Changing a minibinder against a Clostridium DUF3168 protein

The starting design is a 72-residue minibinder that rests two helices against a DUF3168 domain-containing protein from Clostridium. All structures and binding changes here are computational predictions, not observations.

Target: MSKTIELRKLIVKLLKEVNKSVFYENANDKAEYPYIVYNLDNMNTVNYPRNDIILTIDVWDRNKDTVTVETLADKIEDILNMLNKPNEKSFPTFYLEDRMSIDDEDPLIRRRQLKFKIENYYIGG

Starting binder: NPPGELQHLTINQFVEEIIKSGMTGIIFSLDEKKRTFSAILPDGRKYAAPVLKKNLENIKILKKVLEKEYGQ

Computed backbone of the complex, before any changes:
């Protein structure tokens, strides 16, 4: 199974501990608030013995306050930041790089974006 | 060879250096009560680093993998 697909499966599993609605790249038209969208971007470096990946996570809510969106963002940070998740051949580690609030034209839309650097070491290769 | 001074490396940095060097014969240990991951290199140098509570079970897996590839 491809390394990218294995990493996506891990990320989805972890994010679903936080919220039932999780999408890769884009939410669909039927997405109900709150929901999570994540993206993976390679840093385009093959730096033996690791691969560096940027994980961008957007938490979306529609609400008069920010309690839900902040609570979900906090849970994501608590689960992922400095998480070591080795398996038989690799050792991904997650580091929080940034967390920001993103404004929308609709004042009820609440959006928090977290960026993690994933350092994925390949053992035994 | 890994760098001469190990004591300031994170676990990730230590693992990177071990992989790059290809050094074998390393004795790994994990003190679960103190949450300390440690290693003794064949040249006698010692490494130790704290382990976050959330990573303790995951570090047990890492230790087994490292022992297979770089251990005695």
């Amino acid at each position: 199974m491809s390394k990218t697909i294995e990493l996506r499966k891990l990320i989805v599993k972890l994010l679903k501990e936080v919220n039932k609605s999780v999408f890769y790249e884009n939410a669909n038209d039927k997405a109900e608030y709150p929901y999570i969208v994540y993206n993976l971007d390679n840093m385009n470096t093959v730096n033996y013995p690791r691969n560096d990946i940027i994980l961008t996570i957007d938490v979306w809510d529609r609400n008069k306050d920010t309690v839900t969106v902040e609570t979900l963002a906090d849970k994501i940070e608590d689960i992922l930041n400095m998480l070591n998740k080795p398996n038989e051949k690799s050792f991904p580690t997650f580091y929080l790089e940034d967390r920001m609030s993103i404004d929308d034209e609709d004042p009820l839309i609440r959006r928090r974006q977290l960026k993690f650097k994933i350092e994925n070491y390949y053992i035994g290769g | 060879n890994p760098p001469g001074e190990l004591q300031h490396l994170t676990i990730n940095q230590f693992v990177e250096e071990i992989i790059k060097s290809g050094m074998t014969g390393i004795i790994f240990s994990l003190d679960e009560k103190k949450r300390t991951f440690s290693a003794i290199l064949p040249d006698g140098r010692k490494y130790a680093a704290p382990v976050l509570k959330k990573n303790l079970e995951n570090i047990k897996i890492l230790k087994k993998v490292l022992e297979k590839e770089y251990g005695q």

The binder's first helix lies across the target's Pro49, Phe91 and Tyr121. Its second runs from the target's Asp78 past Asn84 and Pro86 to Gly124. Each candidate changes the binder and is compared with the working design, the best so far.

1. Ile59 packs on the target's Asn84, and Glu69 on its Gly124. What does p.Ile59Leu + p.Glu69Arg do to target engagement? It probably strengthens it, and this becomes the working design. Leu59 keeps the Asn84 contact, while Arg69 also reaches the target's Ile123. Arginine's long side chain may suit the target's chain end, but either change could be responsible.

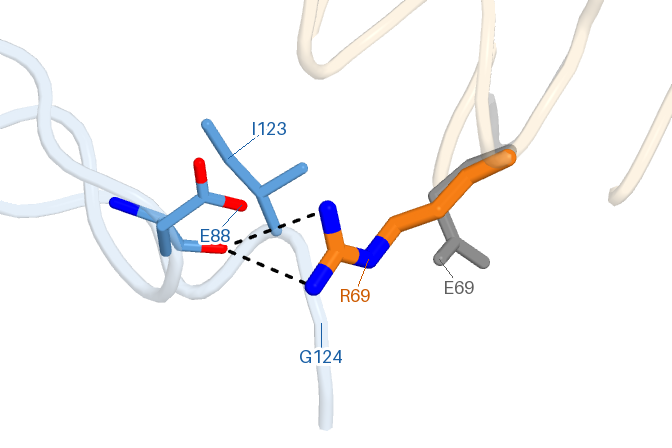
The site of p.Glu69Arg by the target's Glu88, Ile123 and Gly124, with the old side chain gray, the new one orange and target residues blue. Only one of the repeated predictions is pictured each time, with dashes for its possible hydrogen bonds; the discussion ignores those that don't recur across predictions.

2. Lys54 hydrogen-bonds to the target backbone at Asp78 and Asn81. Would the binder bind better or worse after p.Lys54Ile? Far worse, by prediction, and no reliable pose emerges. Lysine's amine probably caps exposed carbonyls at the end of a target helix, which isoleucine cannot do.

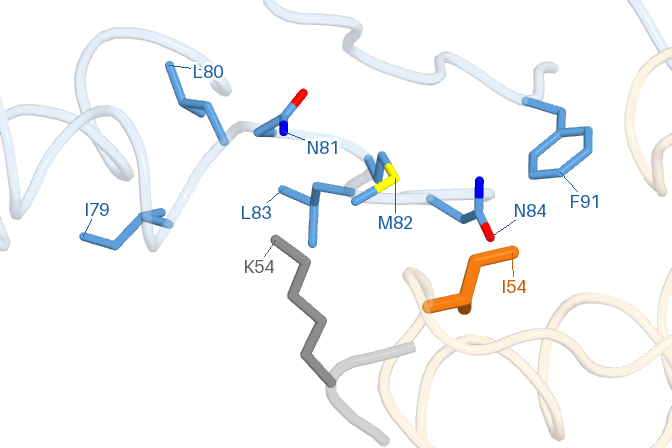
The p.Lys54Ile variant laid onto the earlier pose, near target residues Ile79 to Asn84.

3. Leu59 touches the target's Asn84, and Tyr70 grazes its Ile123. True or false: p.Leu59Phe + p.Tyr70Ser would favor binding? False; binding is predicted to weaken. Phe59 still meets Asn84, Ser70 has no lasting contact, and the binder's Arg69 leaves the target's Gly124. The ring may fit poorly, or serine may give too little support.

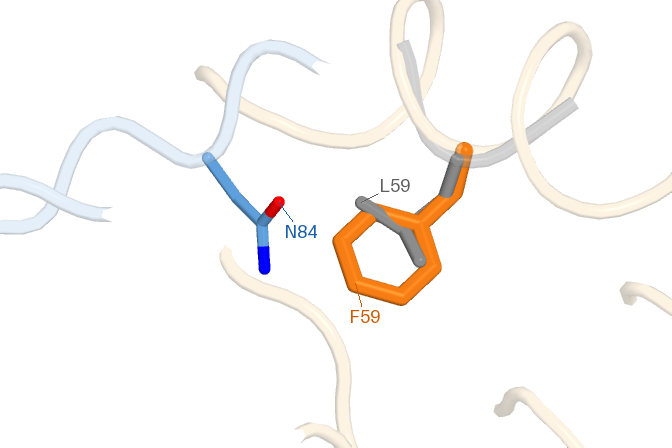
The site of p.Leu59Phe beside the target's Asn84.

4. Leu52, in a loop, packs on the target's Met82, and Val65 on its Glu88 and Ile123. Is p.Leu52Pro + p.Val65Gln tolerated without loss of affinity? Yes, predicted affinity even improves, and both are carried forward. Pro52 gives up Met82, while Gln65 keeps Ile123 and hydrogen-bonds to the target's Asn87 backbone. The binder's Asn12, Val15 and Lys54 make new contacts, so proline may help indirectly by stiffening the loop.

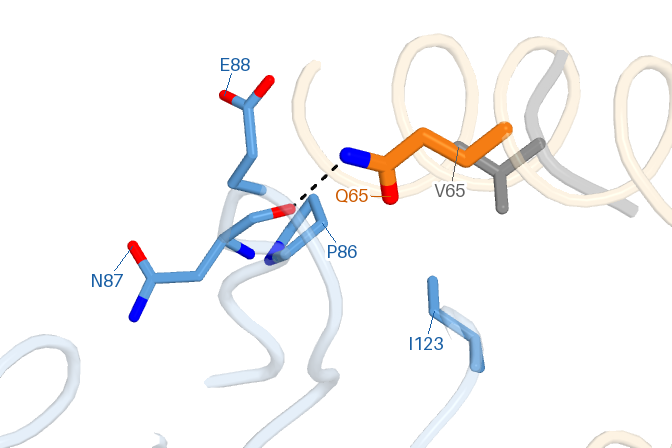
The site of p.Val65Gln among the target's Pro86, Asn87, Glu88 and Ile123.

5. Asn58 bonds to the target's Asn84 backbone and packs along Asn84 to Pro86; Gln65 meets its Asn87 and Ile123. How does p.Asn58His + p.Gln65Pro change affinity? It probably lowers it sharply. His58 touches only the target's Lys85, and Pro65 its Glu88 and Ile123. Both backbone bonds vanish, and proline may distort the helix, so the causes cannot be separated.

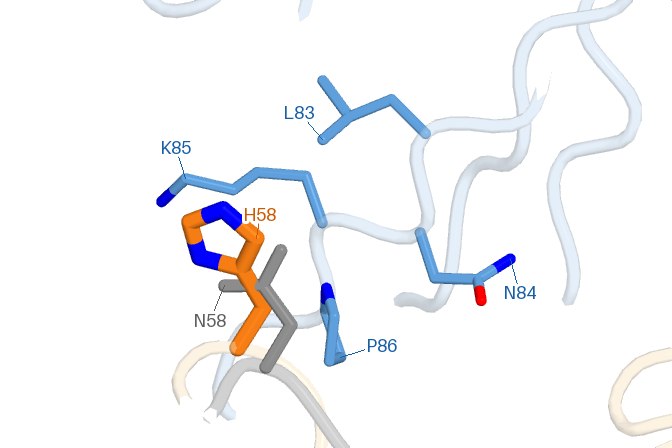
The site of p.Asn58His beside target residues Leu83 to Pro86.

6. Pro52 has no stable target contact, and Leu59 now packs on the target's Phe91. What follows from p.Pro52Leu + p.Leu59Ile? Probably much weaker engagement. Leu52 regains the target's Met82, but Ile59 meets Asn84 instead of Phe91, and the binder's Asn12 and Val15 lose contacts. Isoleucine's early branching may keep it from the ring, though its effect is not isolated.

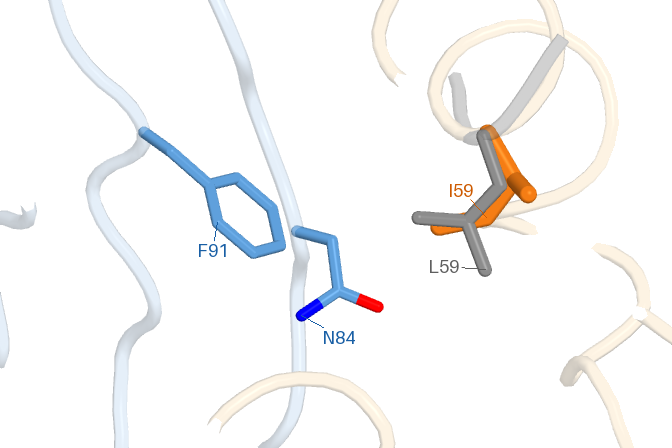
The site of p.Leu59Ile with the target's Asn84 and Phe91.

7. Gln65 bonds to the target's Asn87 backbone and packs on its Ile123. Is binding better or worse after p.Gln65Val? Better, the prediction says, and valine stays. It packs on the target's Glu88 and Ile123, and the binder's Tyr70 gains a bond to the target's Gly124 backbone. Compact nonpolar packing seems worth more here than glutamine's hydrogen bond, which points to Pro52 as the source of candidate 4's gain.

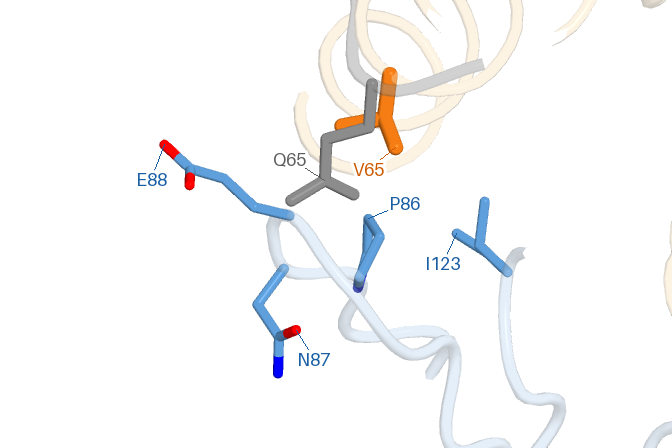
The site of p.Gln65Val among the target's Pro86, Asn87, Glu88 and Ile123.

8. Leu59 rests on the target's Phe91. True or false: p.Leu59Gly would favor binding? False; a large loss is predicted. Gly59 makes no steady contact, and the binder's Lys54 and Asn55 lose hydrogen bonds to the target's Ile79 and Asn84. Glycine probably leaves a cavity and loosens the helix.

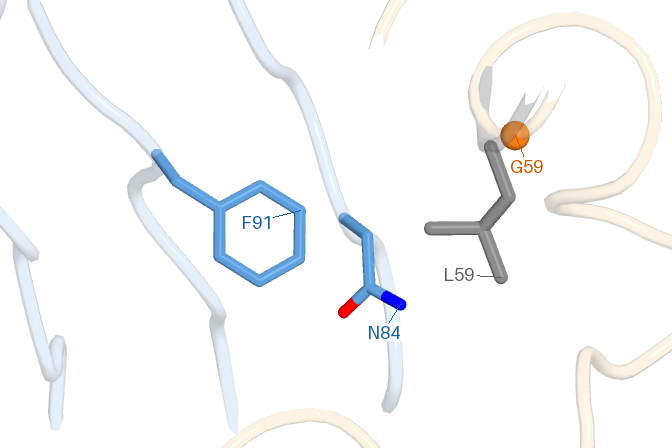
The site of p.Leu59Gly with the target's Asn84 and Phe91.

9. Lys54 bonds to the target backbone at Asp78, Ile79 and Asn81, and Leu62 packs on its Pro86 and Phe91. Is p.Lys54Glu + p.Leu62Arg tolerated? No, predicted affinity falls steeply, with no dependable pose. Glutamate cannot donate bonds to carbonyls, and arginine brings charge to a nonpolar patch; either might be enough.

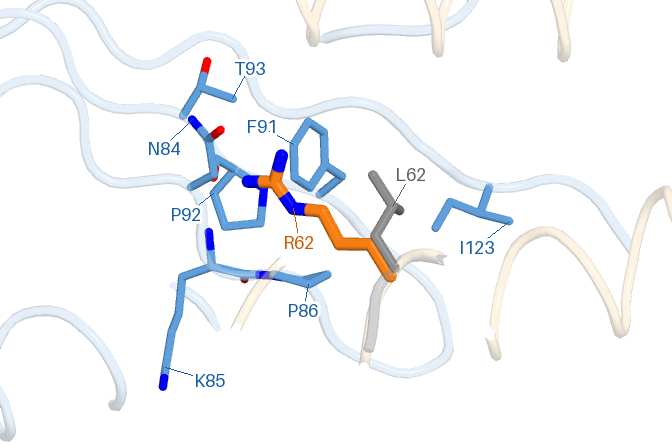
The p.Leu62Arg site, with the variant laid onto the earlier pose, near the target's Pro86, Phe91 and Ile123.

10. Asn55 bonds to the target's Met82 and Asn84, Leu59 meets its Phe91, Val65 its Glu88 and Ile123, and Leu66 brushes Ile123. How does p.Asn55Ala + p.Leu59Phe + p.Val65Leu + p.Leu66Tyr change affinity? It probably lowers it greatly, and the pose becomes uncertain. Alanine cannot make asparagine's side-chain bonds, and the larger residues may crowd the interface, but no single cause is established.

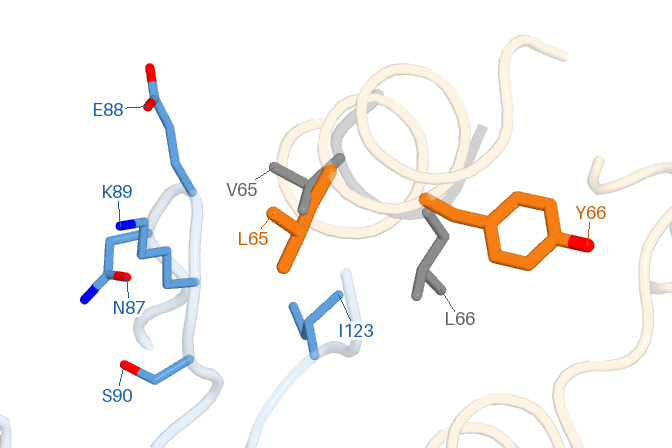
The p.Val65Leu + p.Leu66Tyr sites, with the variant laid onto the earlier pose, near the target's Asn87 to Ser90 and Ile123.

11. Ser29, on a strand, has no regular contact with the target. What does p.Ser29Glu do to engagement? Probably little, and the working design stands. Glu29 also stays clear of the target, which likely explains this, although the binder's Arg69 and Tyr70 shed contacts with the target's Ile123 and Gly124.

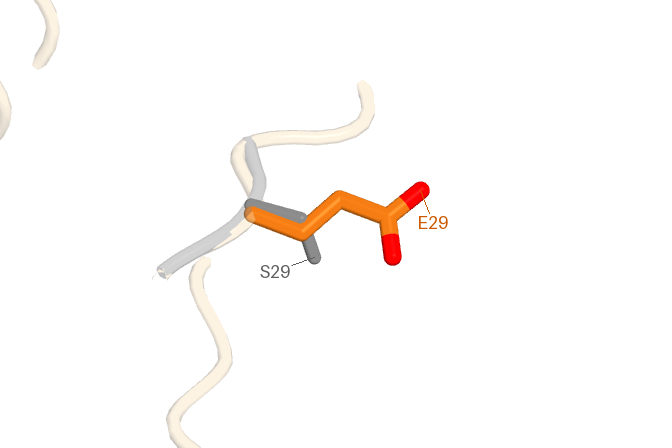
The site of p.Ser29Glu, with no target residue close enough to draw.

12. Tyr70 hydrogen-bonds to the target's Gly124 backbone. Would binding be better or worse after p.Tyr70Leu? Neither; it is predicted to be similar, and tyrosine stays. Leu70 loses touch with the target, while the binder's Ile19 picks up the target's Tyr48. The bond at this edge appears dispensable.

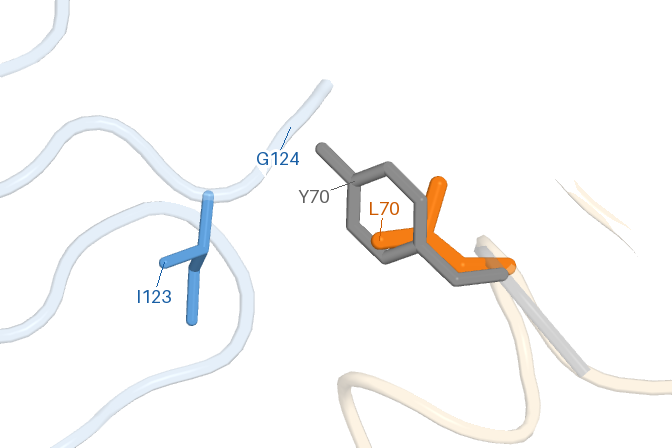
The site of p.Tyr70Leu near the target's Ile123 and Gly124.

13. Glu16 packs on the target's Pro49 and Tyr121 and forms a salt bridge with its Arg50. True or false: p.Glu16Val would favor binding? False; predicted binding is far weaker. Val16 keeps the packing but not the bridge, and the binder's Asn12 shifts from the target's Thr93 and Tyr95 to bond with Tyr121. A nonpolar residue may be ill suited beside Arg50 and may unsettle Asn12.

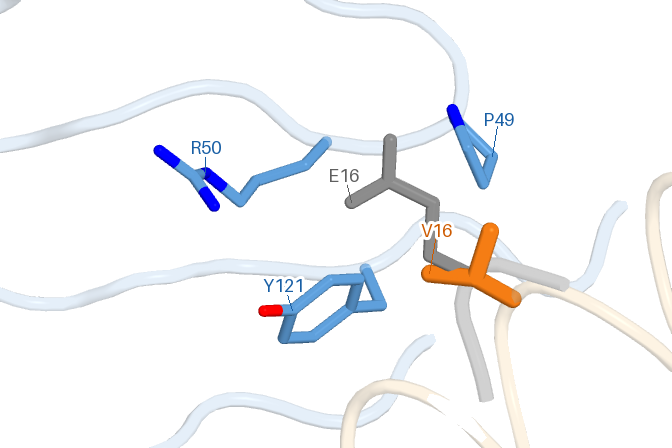
The site of p.Glu16Val by the target's Pro49, Arg50 and Tyr121.

14. Glu16 pairs with the target's Arg50, and Arg69 packs on and bonds to its Ile123 and Gly124. Is p.Glu16Val + p.Arg69Tyr tolerated? No, much of the predicted affinity is lost. Tyr69 keeps the packing but bonds to the target's Glu88 backbone instead. Val16 alone did comparable harm, so it probably explains the loss, and tyrosine offers no rescue.

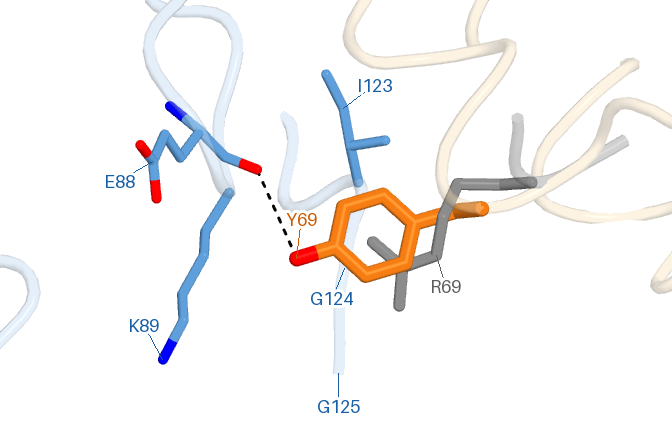
The site of p.Arg69Tyr near the target's Glu88, Lys89 and Ile123 to Gly125.

15. Glu16 meets the target's Pro49, Arg50 and Tyr121, and Leu62 its Pro86 and Phe91. How does p.Glu16Phe + p.Leu62Tyr change affinity? It probably lowers it substantially. Both rings touch the same partners, but the salt bridge goes, and the binder's Ile11, Lys54 and Asn58 lose contacts. Lost charge, added bulk or both may be the cause.

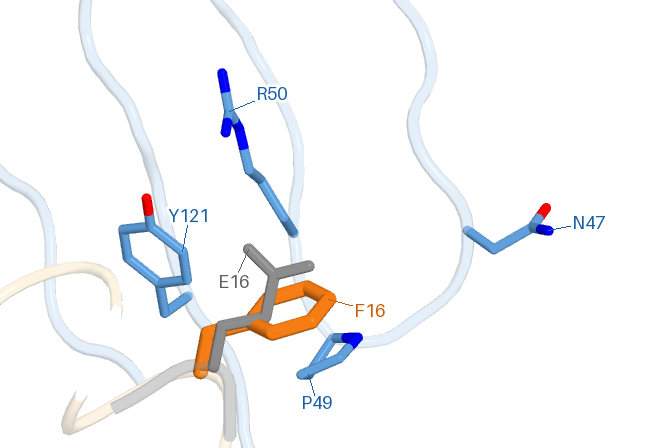
The site of p.Glu16Phe by the target's Asn47, Pro49, Arg50 and Tyr121.

16. Glu16, Ile19 and Lys20 gather around the target's Pro49, while Lys54 bonds to its backbone near Asn81. What follows from p.Glu16Trp + p.Ile19Met + p.Lys20Trp + p.Lys54Ser? Probably far weaker engagement, with no trustworthy pose. Serine is likely too short to replace lysine, and the tryptophans may crowd Pro49, but their shares are unknown.

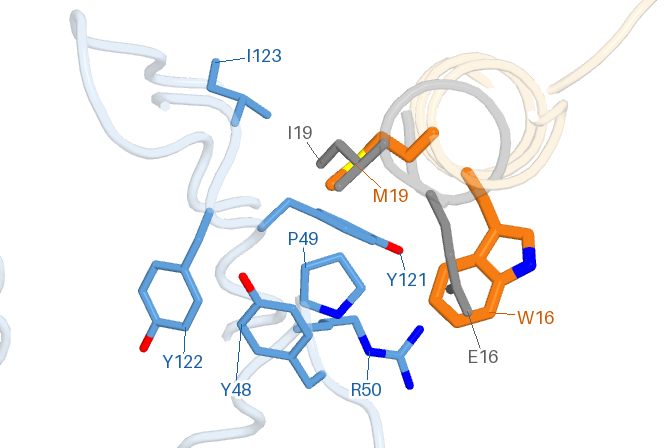
The p.Glu16Trp + p.Ile19Met sites near the target's Tyr48 to Arg50 and Tyr121 to Ile123.

17. Glu16 touches the target's Pro49, Arg50 and Tyr121, while Ser29, Thr36 and Pro52 make no steady contact. Would binding be better or worse after p.Glu16Asp + p.Ser29Glu + p.Thr36Ile + p.Pro52Leu? Better, by prediction, and all are kept. Asp16 packs on Pro49 and Tyr121 without the salt bridge, so an acidic side chain may matter more than the bridge itself. Leu52 regains the target's Met82, and the binder's Ile19 reaches Tyr121. Glu29 and Ile36 stay off the interface, and no one change can be credited.

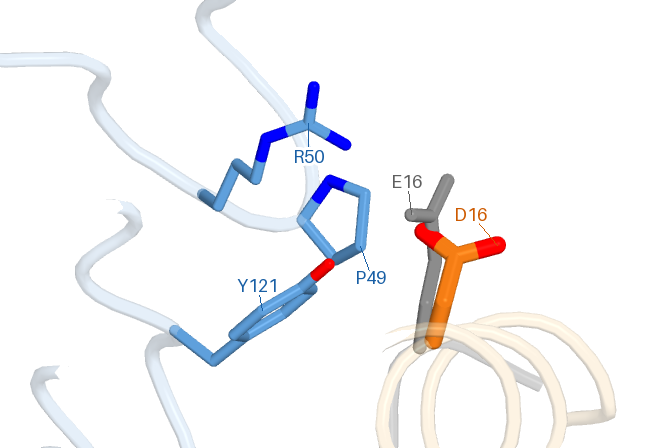
The site of p.Glu16Asp by the target's Pro49, Arg50 and Tyr121.

Candidate 17 is the best overall, with a confidently modelled interface and far better predicted binding than the start. Its net changes are p.Glu16Asp + p.Ser29Glu + p.Thr36Ile + p.Ile59Leu + p.Glu69Arg.

Final binder: NPPGELQHLTINQFVDEIIKSGMTGIIFELDEKKRIFSAILPDGRKYAAPVLKKNLENLKILKKVLEKRYGQ

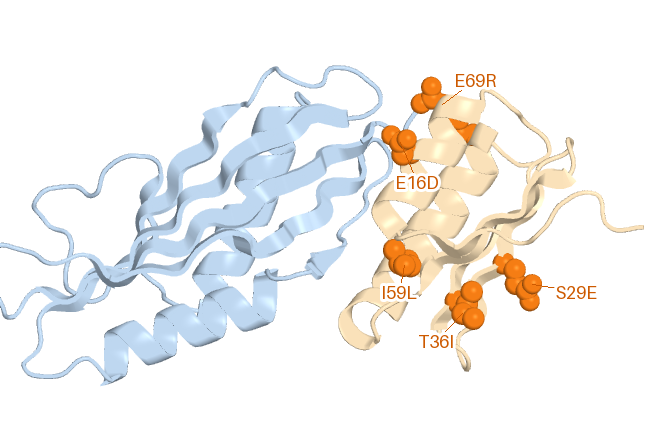
The whole final complex, with the target pale blue, the binder pale orange and side chains that differ from the start as orange spheres.

What does this target want from a binder? The predictions favor a nonpolar center, with binder Ile11, Val15, Leu59 and Leu62 covering the target's Phe91, and compact Val65 against its Ile123. Around that, they favor hydrogen bonding from binder Lys54, Asn55 and Asn58 to the target backbone between Asp78 and Asn84, and from Asn12 to the target's Thr93, Tyr95 and Glu119. Binder position 16 does best with an acidic residue near the target's Arg50, and Arg69 fits by its Gly124. Binder position 52 takes proline or leucine depending on context, while 29 and 70 have some freedom.

The predictions argue against replacing the binder's Lys54, or putting a nonpolar residue at 16 or glycine at 59. Bulkier residues at 59 or 62 and proline at 65 also fare poorly, though only ever alongside other changes.